# A helical minibinder against a helix-turn-helix protein

Target sequence: MLIPNWYNTKTTVKTKVKSSQKSSQKSSQKIIDLIKNDKFVTTEDMANSISISRRAIAKQIAKLKKEGIIERIGPDKGGYWKLLK

Starting minibinder, 92 residues: SLRMLARLLERKALNLMNVDPDAGYFIFELAMDIMDIADNIKNGKPFEEFALMVIGKLEFAMKRVDPNSELYKTLRDARERLEEIVRAARNQ

Backbone model:
Amino acid sequence: MLIPNWYNTKTTVKTKVKSSQKSSQKSSQKIIDLIKNDKFVTTEDMANSISISRRAIAKQIAKLKKEGIIERIGPDKGGYWKLLK
Amino acid sequence: SLRMLARLLERKALNLMNVDPDAGYFIFELAMDIMDIADNIKNGKPFEEFALMVIGKLEFAMKRVDPNSELYKTLRDARERLEEIVRAARNQ
């Protein structure tokens, strides 16, 4: 239903499509495991632990949130991750 | 500073992803772009065309965000800082 207007522009949308399928399965599970171990884990810590970029971490986080698996809790500075499933 | 604004945008993007994952990811990418510009400036690499592109992305985001929100104010501040940086580079 919701078509993302943010990515329907000529500037950014096309560069993301390429590799999401393969890396998302592996990276998504590693992110979940990191959150299970430390709900305060940062995106920097995730990127370093998994050895992928922070942009790739953010892409996986957005996907996990669309799937209803995780949620960000708390204020901008000092929040944490909650596993919903 | 440019990095401080990028970090603030990043934090706001993570919370925005709760309600609009694609918008949140767009703002997160903007934060990373701004950090990359800061790195290029520090390392003496070309940055003006990249900065102008990111200014355009910031303006796009500002049209879609509540003008009274803290996110809007952060986007505006980042755009103004990049504009100052481009202007300073052109006065060389």

The target is a helix-turn-helix type 11 domain-containing protein from an unclassified Bacteroidota organism, possibly just one domain of it. The site includes T43, a basic helical face running from R54 to K66, strand residues R72 and W81, a loop from G74 to K77, and the N-terminal segment around W6. The binder meets it with three helices.

All structures and binding effects here are predicted by a model, not measured at the bench. Each mutant is compared with the parent, meaning the best design so far, and replacements are always in the binder.

## The start of helix 2

The first mutant changes Y to F at position 25, and computed binding holds about level. Either ring packs against target Y7, A58 and K59, suggesting that the hydroxyl adds little. The parent keeps its tyrosine.

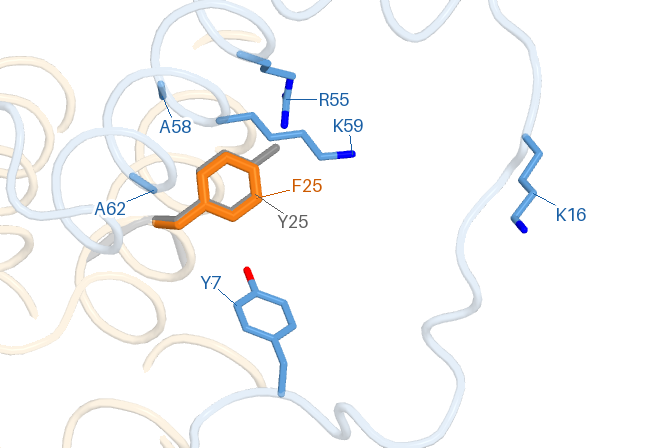
Y to F at position 25 near target Y7, A58 and K59, with the old side chain gray, the new one orange and target residues blue. Throughout, dashed lines are the polar contacts of just the one model drawn; the text follows the consensus of the predictions, so the two can differ.

With N to Q at position 18, D to E at 22 and F to L at 26, computed binding goes down sharply. In the parent, N18 hydrogen-bonds to target K65 and the R72 backbone, D22 forms a salt bridge with K66, and F26 rests against W6 and Y7. The mutant has no reliable docked structure. Even conservative replacements alter reach and shape, though no single one can be blamed here.

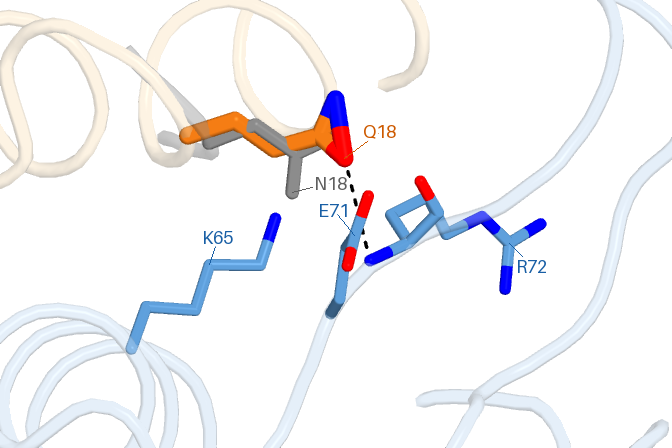
N to Q at position 18, beside target K65, E71 and R72.

## Helix 1 near target T43

Combining L to E at position 14, K to N at 57 and R to I at 64 sends computed binding far down. Binder L14 normally lies against target T43, R72 and W81, and R64 against W6, while K57 has no lasting contact. The model cannot place this mutant with confidence. A charge in leucine's partly buried spot is one plausible cause.

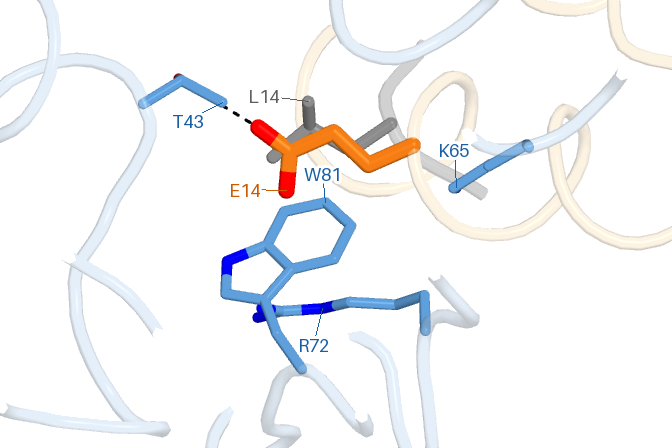
L to E at position 14, among target T43, K65, R72 and W81.

E to P at position 10, on its own, takes computed binding down steeply and leaves the docking uncertain. The glutamate it removes hydrogen-bonds to target T43 and pairs with R54. Proline can do neither and also disrupts helices, so lost contacts and a distorted backbone may both matter.

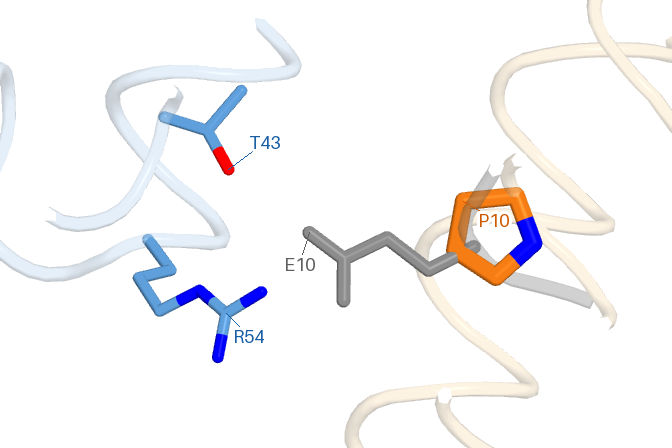
E to P at position 10, overlaid on the parent's pose near target T43 and R54.

## From the basic helix to the D76 loop

Computed binding goes down with P to K at position 21. The proline sits at the start of binder helix 2 against target A62 and K66, and the lysine mutant has no dependable placement. A compact residue well suited to starting a helix has probably been lost, and the added charge may also repel the target's lysines.

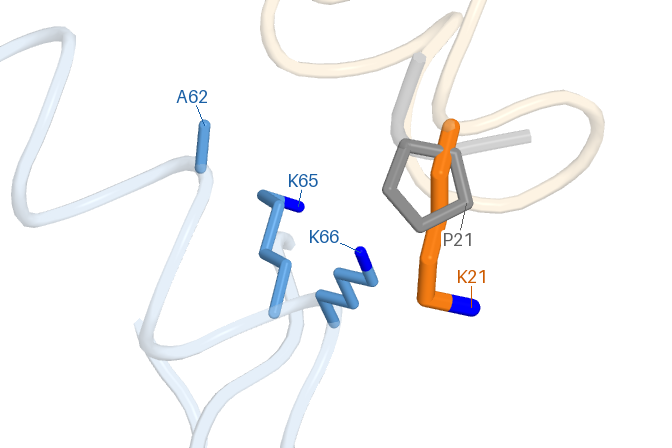
P to K at position 21, facing target A62, K65 and K66.

Next come N to E at position 15 and N to D at 40, and computed binding drops a long way. Binder N15 hydrogen-bonds to target D76, whereas N40 has no regular partner. No clear complex emerges, but repulsion between the new glutamate and D76 is a reasonable suspect.

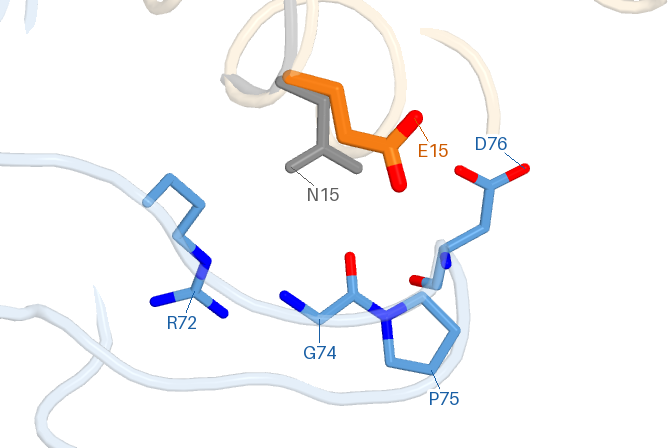
N to E at position 15, near target R72, G74, P75 and D76.

Pairing E to R at position 10 with F to Y at 26 also brings computed binding down heavily. The first reverses the charge facing target R54, and the second adds a hydroxyl to the ring beside target W6 and Y7. With the binding mode unresolved, either could be responsible.

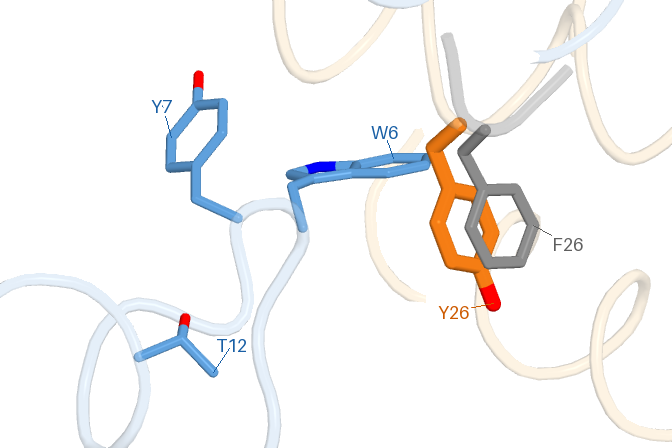
F to Y at position 26, with target W6, Y7 and T12.

For E to Q at position 10, K to L at 12 and Y to F at 25, computed binding is far down. The model settles on no trustworthy arrangement. Since F25 is tolerated alone, suspicion falls on the two neutralized binder charges: E10, which pairs with target R54, and K12, which pairs with D76.

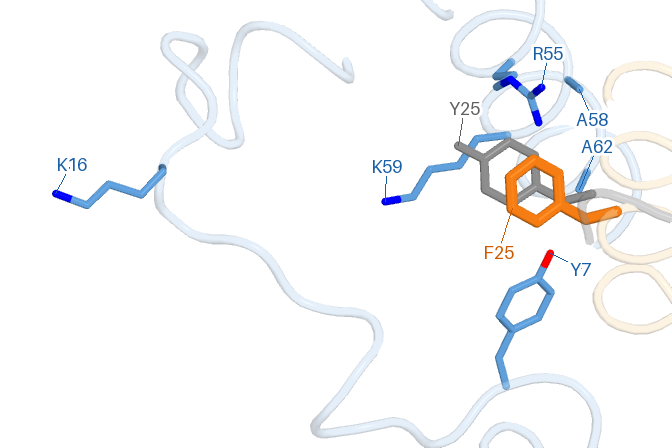
Y to F at position 25, surrounded by target Y7, R55, A58, K59 and A62.

## The target-facing side of helix 1

A mutant carries R to A at position 11, N to R at 15 and M to F at 17. Computed binding goes up, and this becomes the parent. Where N15 offered a hydrogen bond to target D76, R15 forms a salt bridge with it, packs along P75 and hydrogen-bonds to the G74 backbone. Binder F17 covers target I61 and A62, where methionine touched A62 and K65. Meanwhile, binder A11 keeps contact with target D76 but not K77, and binder N18 loses its hydrogen bond to target K65. A charge that complements the loop and a ring on a nonpolar patch could both explain the gain, but their shares are unknown.

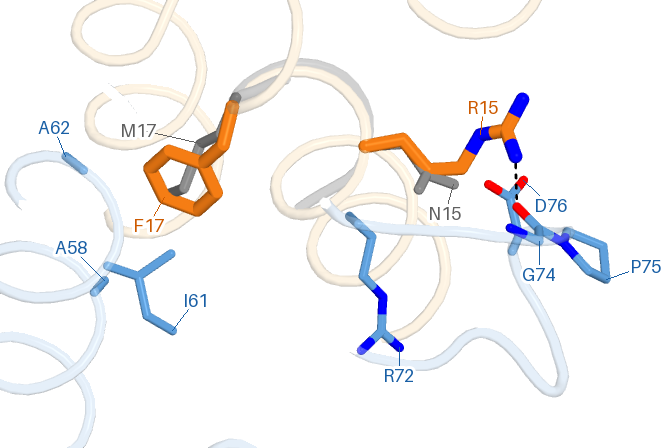
N to R at position 15 and M to F at 17, with target I61, A62, G74, P75 and D76.

A to R at position 11, together with F to A at 60, moves computed binding up, and both replacements are carried forward. The restored R11 packs on target D76 and K77, despite sharing K77's charge. Binder A60 gives up the phenylalanine's contact with target W6, and binder L14 no longer touches target T43. The contacts do not clearly explain the gain, and neither replacement is tested alone.

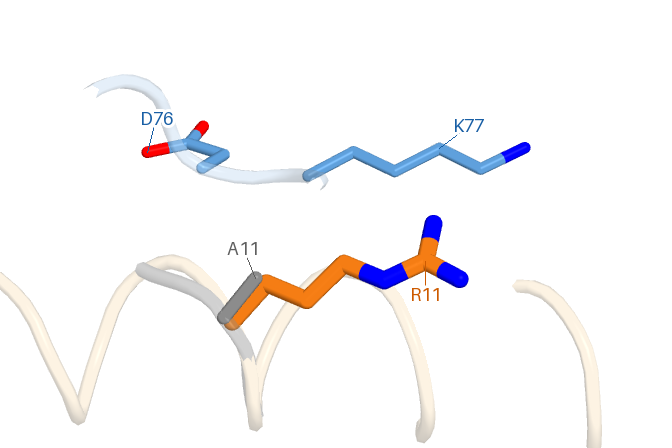
A to R at position 11, next to target D76 and K77.

Computed binding goes down sharply with E to Q at position 10, P to D at 21 and A to F at 61. The parent's E10 pairs with target R54, its P21 touches A62, K65 and K66, and its small A61 sits against W6. Lost charge, lost packing or crowding could each contribute, and the mutant's docking is too uncertain to say which.

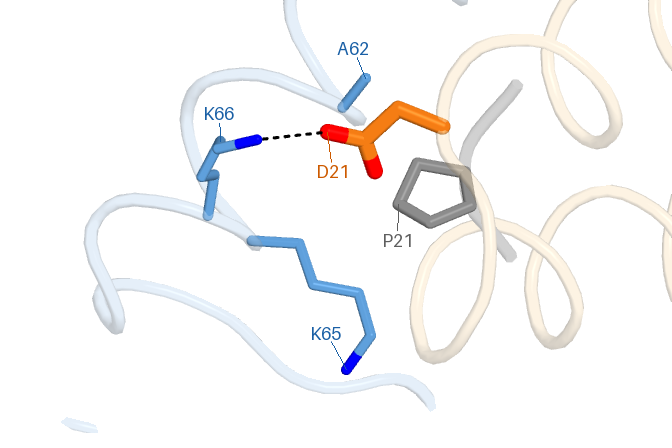
P to D at position 21, opposite target A62, K65 and K66.

K to A at position 12 with L to F at 14 likewise pulls computed binding far down, with no credible placement. Alanine cannot keep the salt bridge to target D76, and phenylalanine may fit poorly where leucine meets target R72 and W81.

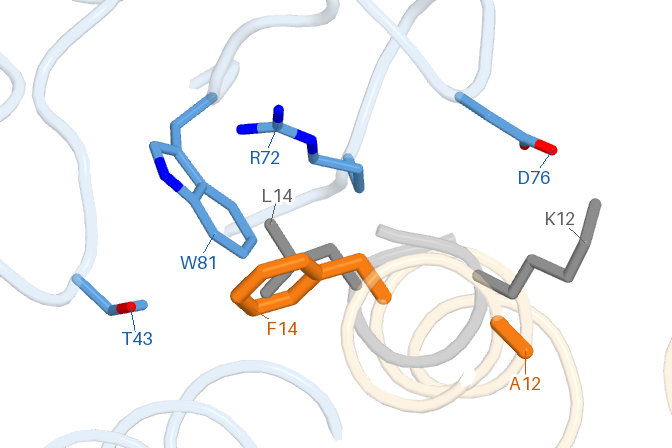
L to F at position 14 and K to A at 12, with target T43, R72, D76 and W81.

## Around target R55 and the neighboring contacts

With E to N at position 29, computed binding goes up, giving a new parent. The glutamate only grazes target R55, whereas the asparagine hydrogen-bonds to it, with a backbone hydrogen bond in the contact too. Binder D33 and D36 already pair with R55, so a short, well-placed amide may be more useful than another acid.

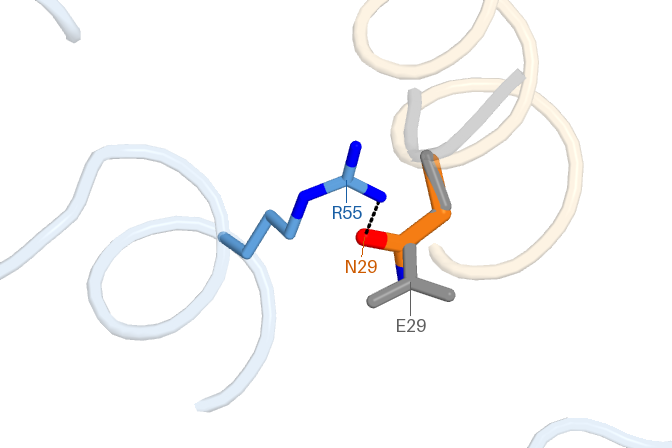
E to N at position 29, beside target R55.

R to E at position 11, F to E at 17 and F to K at 28 together drive computed binding steeply down. No convincing complex is predicted. Binder F17 had covered target A58, I61 and A62, and F28 had lain against T43, R54 and A58, so charged side chains probably suit these spots poorly. The new E11 also puts an acid where arginine touched target D76.

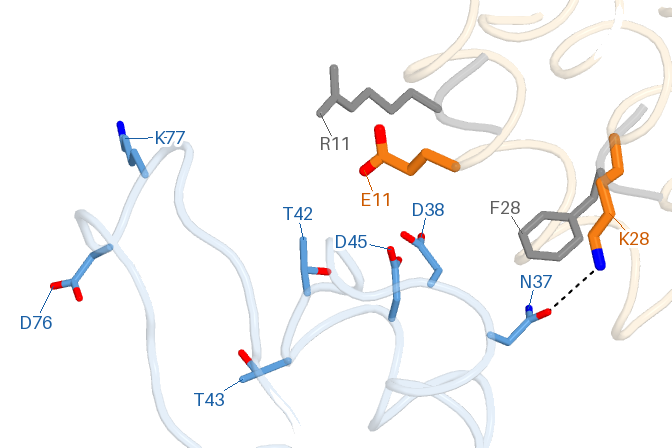
F to K at position 28 and R to E at 11, with target T42, T43, D45, D76 and K77.

The fall in computed binding is also large for N to D at position 18 plus K to T at 57. Binder N18 packs on target K65 and R72 and hydrogen-bonds to the R72 backbone, while K57 makes no consistent contact. Aspartate lacks the amide's hydrogen-bond donor, which may matter, though the mutant's placement is unreliable and position 57 cannot be excluded.

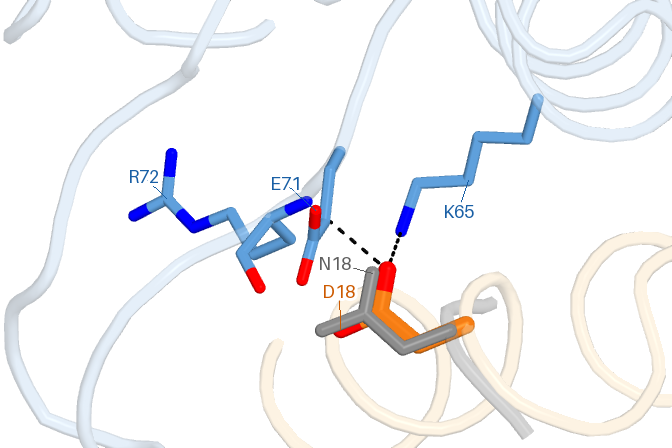
N to D at position 18, near target K65, E71 and R72.

When R to K at position 15, D to W at 20 and D to K at 33 are combined, computed binding goes far down and the docking is unresolved. Lysine may not reproduce R15's hold on target G74 and D76. Tryptophan adds bulk to a binder loop that only brushes target W6, and K33 puts a like charge in place of a salt bridge to target R55.

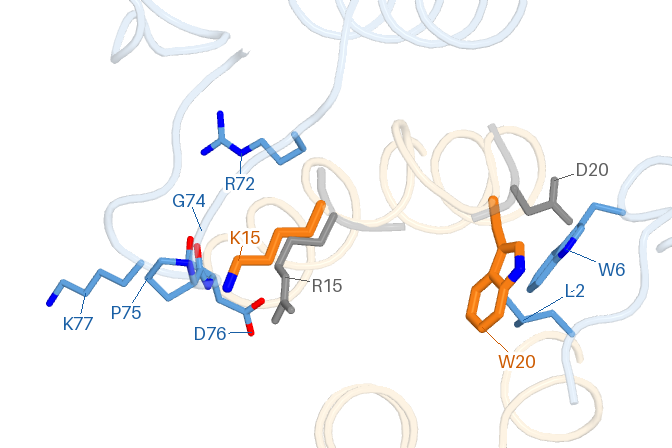
R to K at position 15 and D to W at 20, overlaid on the parent's pose with target W6, G74 and D76.

## Helices 2 and 3 near target W6 and K66

K to E at position 57 with R to L at 64 sends computed binding down by a wide margin. The binder shifts on the target, and L64 lacks the arginine's contact with target W6. Position 57 has no stable contact before or after, so any effect there is probably indirect.

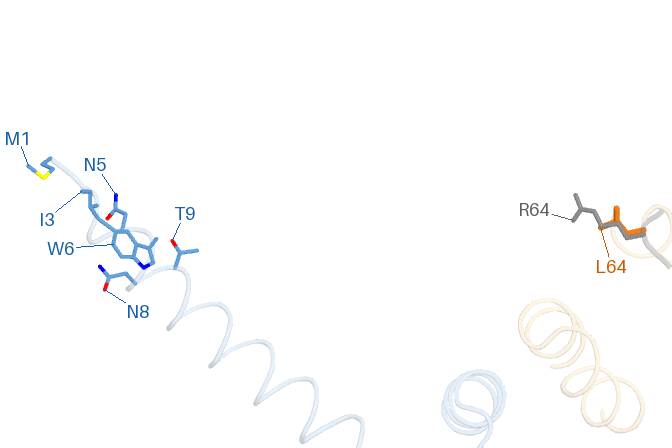
R to L at position 64, near target N5, W6, N8 and T9.

Computed binding goes down greatly for F to Y at position 26 with F to P at 28. The parent's F26 packs on target W6, and its F28 on T43, R54 and A58. The mutant cannot be docked with confidence. Proline removes a ring and may kink helix 2, although the tyrosine could also contribute.

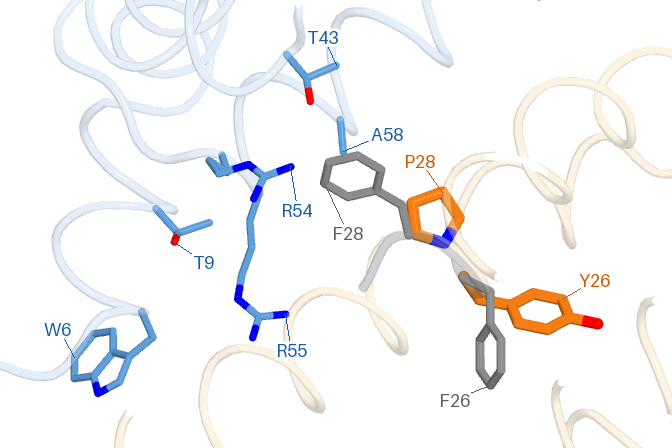
F to P at position 28 and F to Y at 26, with target W6, T43, R54 and A58.

P to L at position 21 brings computed binding down. Leucine touches the same target residues, A62, K65 and K66, but binder D22 loses its salt bridge to K66 and F17 loses contact with A58. New packing of binder L14 on target T43 and R15 on P75 evidently does not compensate. As with lysine, the result suggests that proline's shape helps seat this helix.

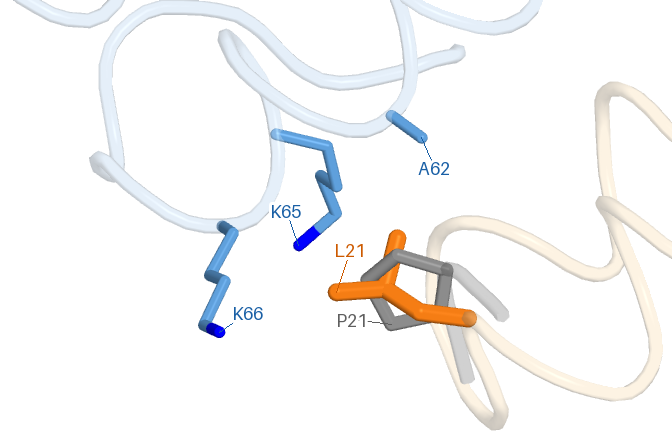
P to L at position 21, against target A62, K65 and K66.

## What the target asks of a binder

The best design differs from the start by N to R at position 15, M to F at 17, E to N at 29 and F to A at 60. Its computed binding is far above that of the start, and its interface is confidently predicted.

Final sequence: SLRMLARLLERKALRLFNVDPDAGYFIFNLAMDIMDIADNIKNGKPFEEFALMVIGKLEAAMKRVDPNSELYKTLRDARERLEEIVRAARNQ

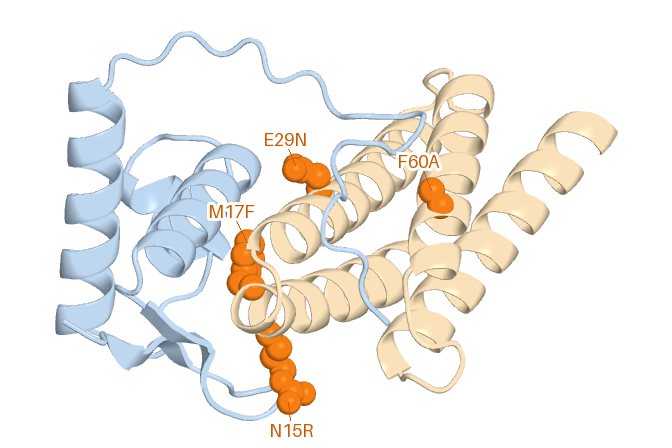
The final complex, with the target pale blue, the binder pale orange and side chains that differ from the start as orange spheres.

The predictions favor matching charges locally. Binder E10 faces target R54, D22 faces K66, and D33 and D36 face R55, while basic R11, K12 and R15 meet the target's D76 loop. Neutral amides suit binder position 29, beside target R55, and position 18, beside the target's R72 backbone.

Between these polar contacts, the predictions favor nonpolar packing: binder L14 on target R72 and W81, F17 and F28 around A58, P21 against A62, and either Y or F at 25 beside K59. Binder F26 and R64 help cover target W6, which does not appear to need a ring at binder position 60.

The clearest things to avoid are proline at binder position 10 and trading proline at 21 for lysine or leucine. The predictions also disfavor removing salt bridges, facing like charges at those pairs and putting charges into the packed positions, though that evidence comes from mutants with several replacements at once.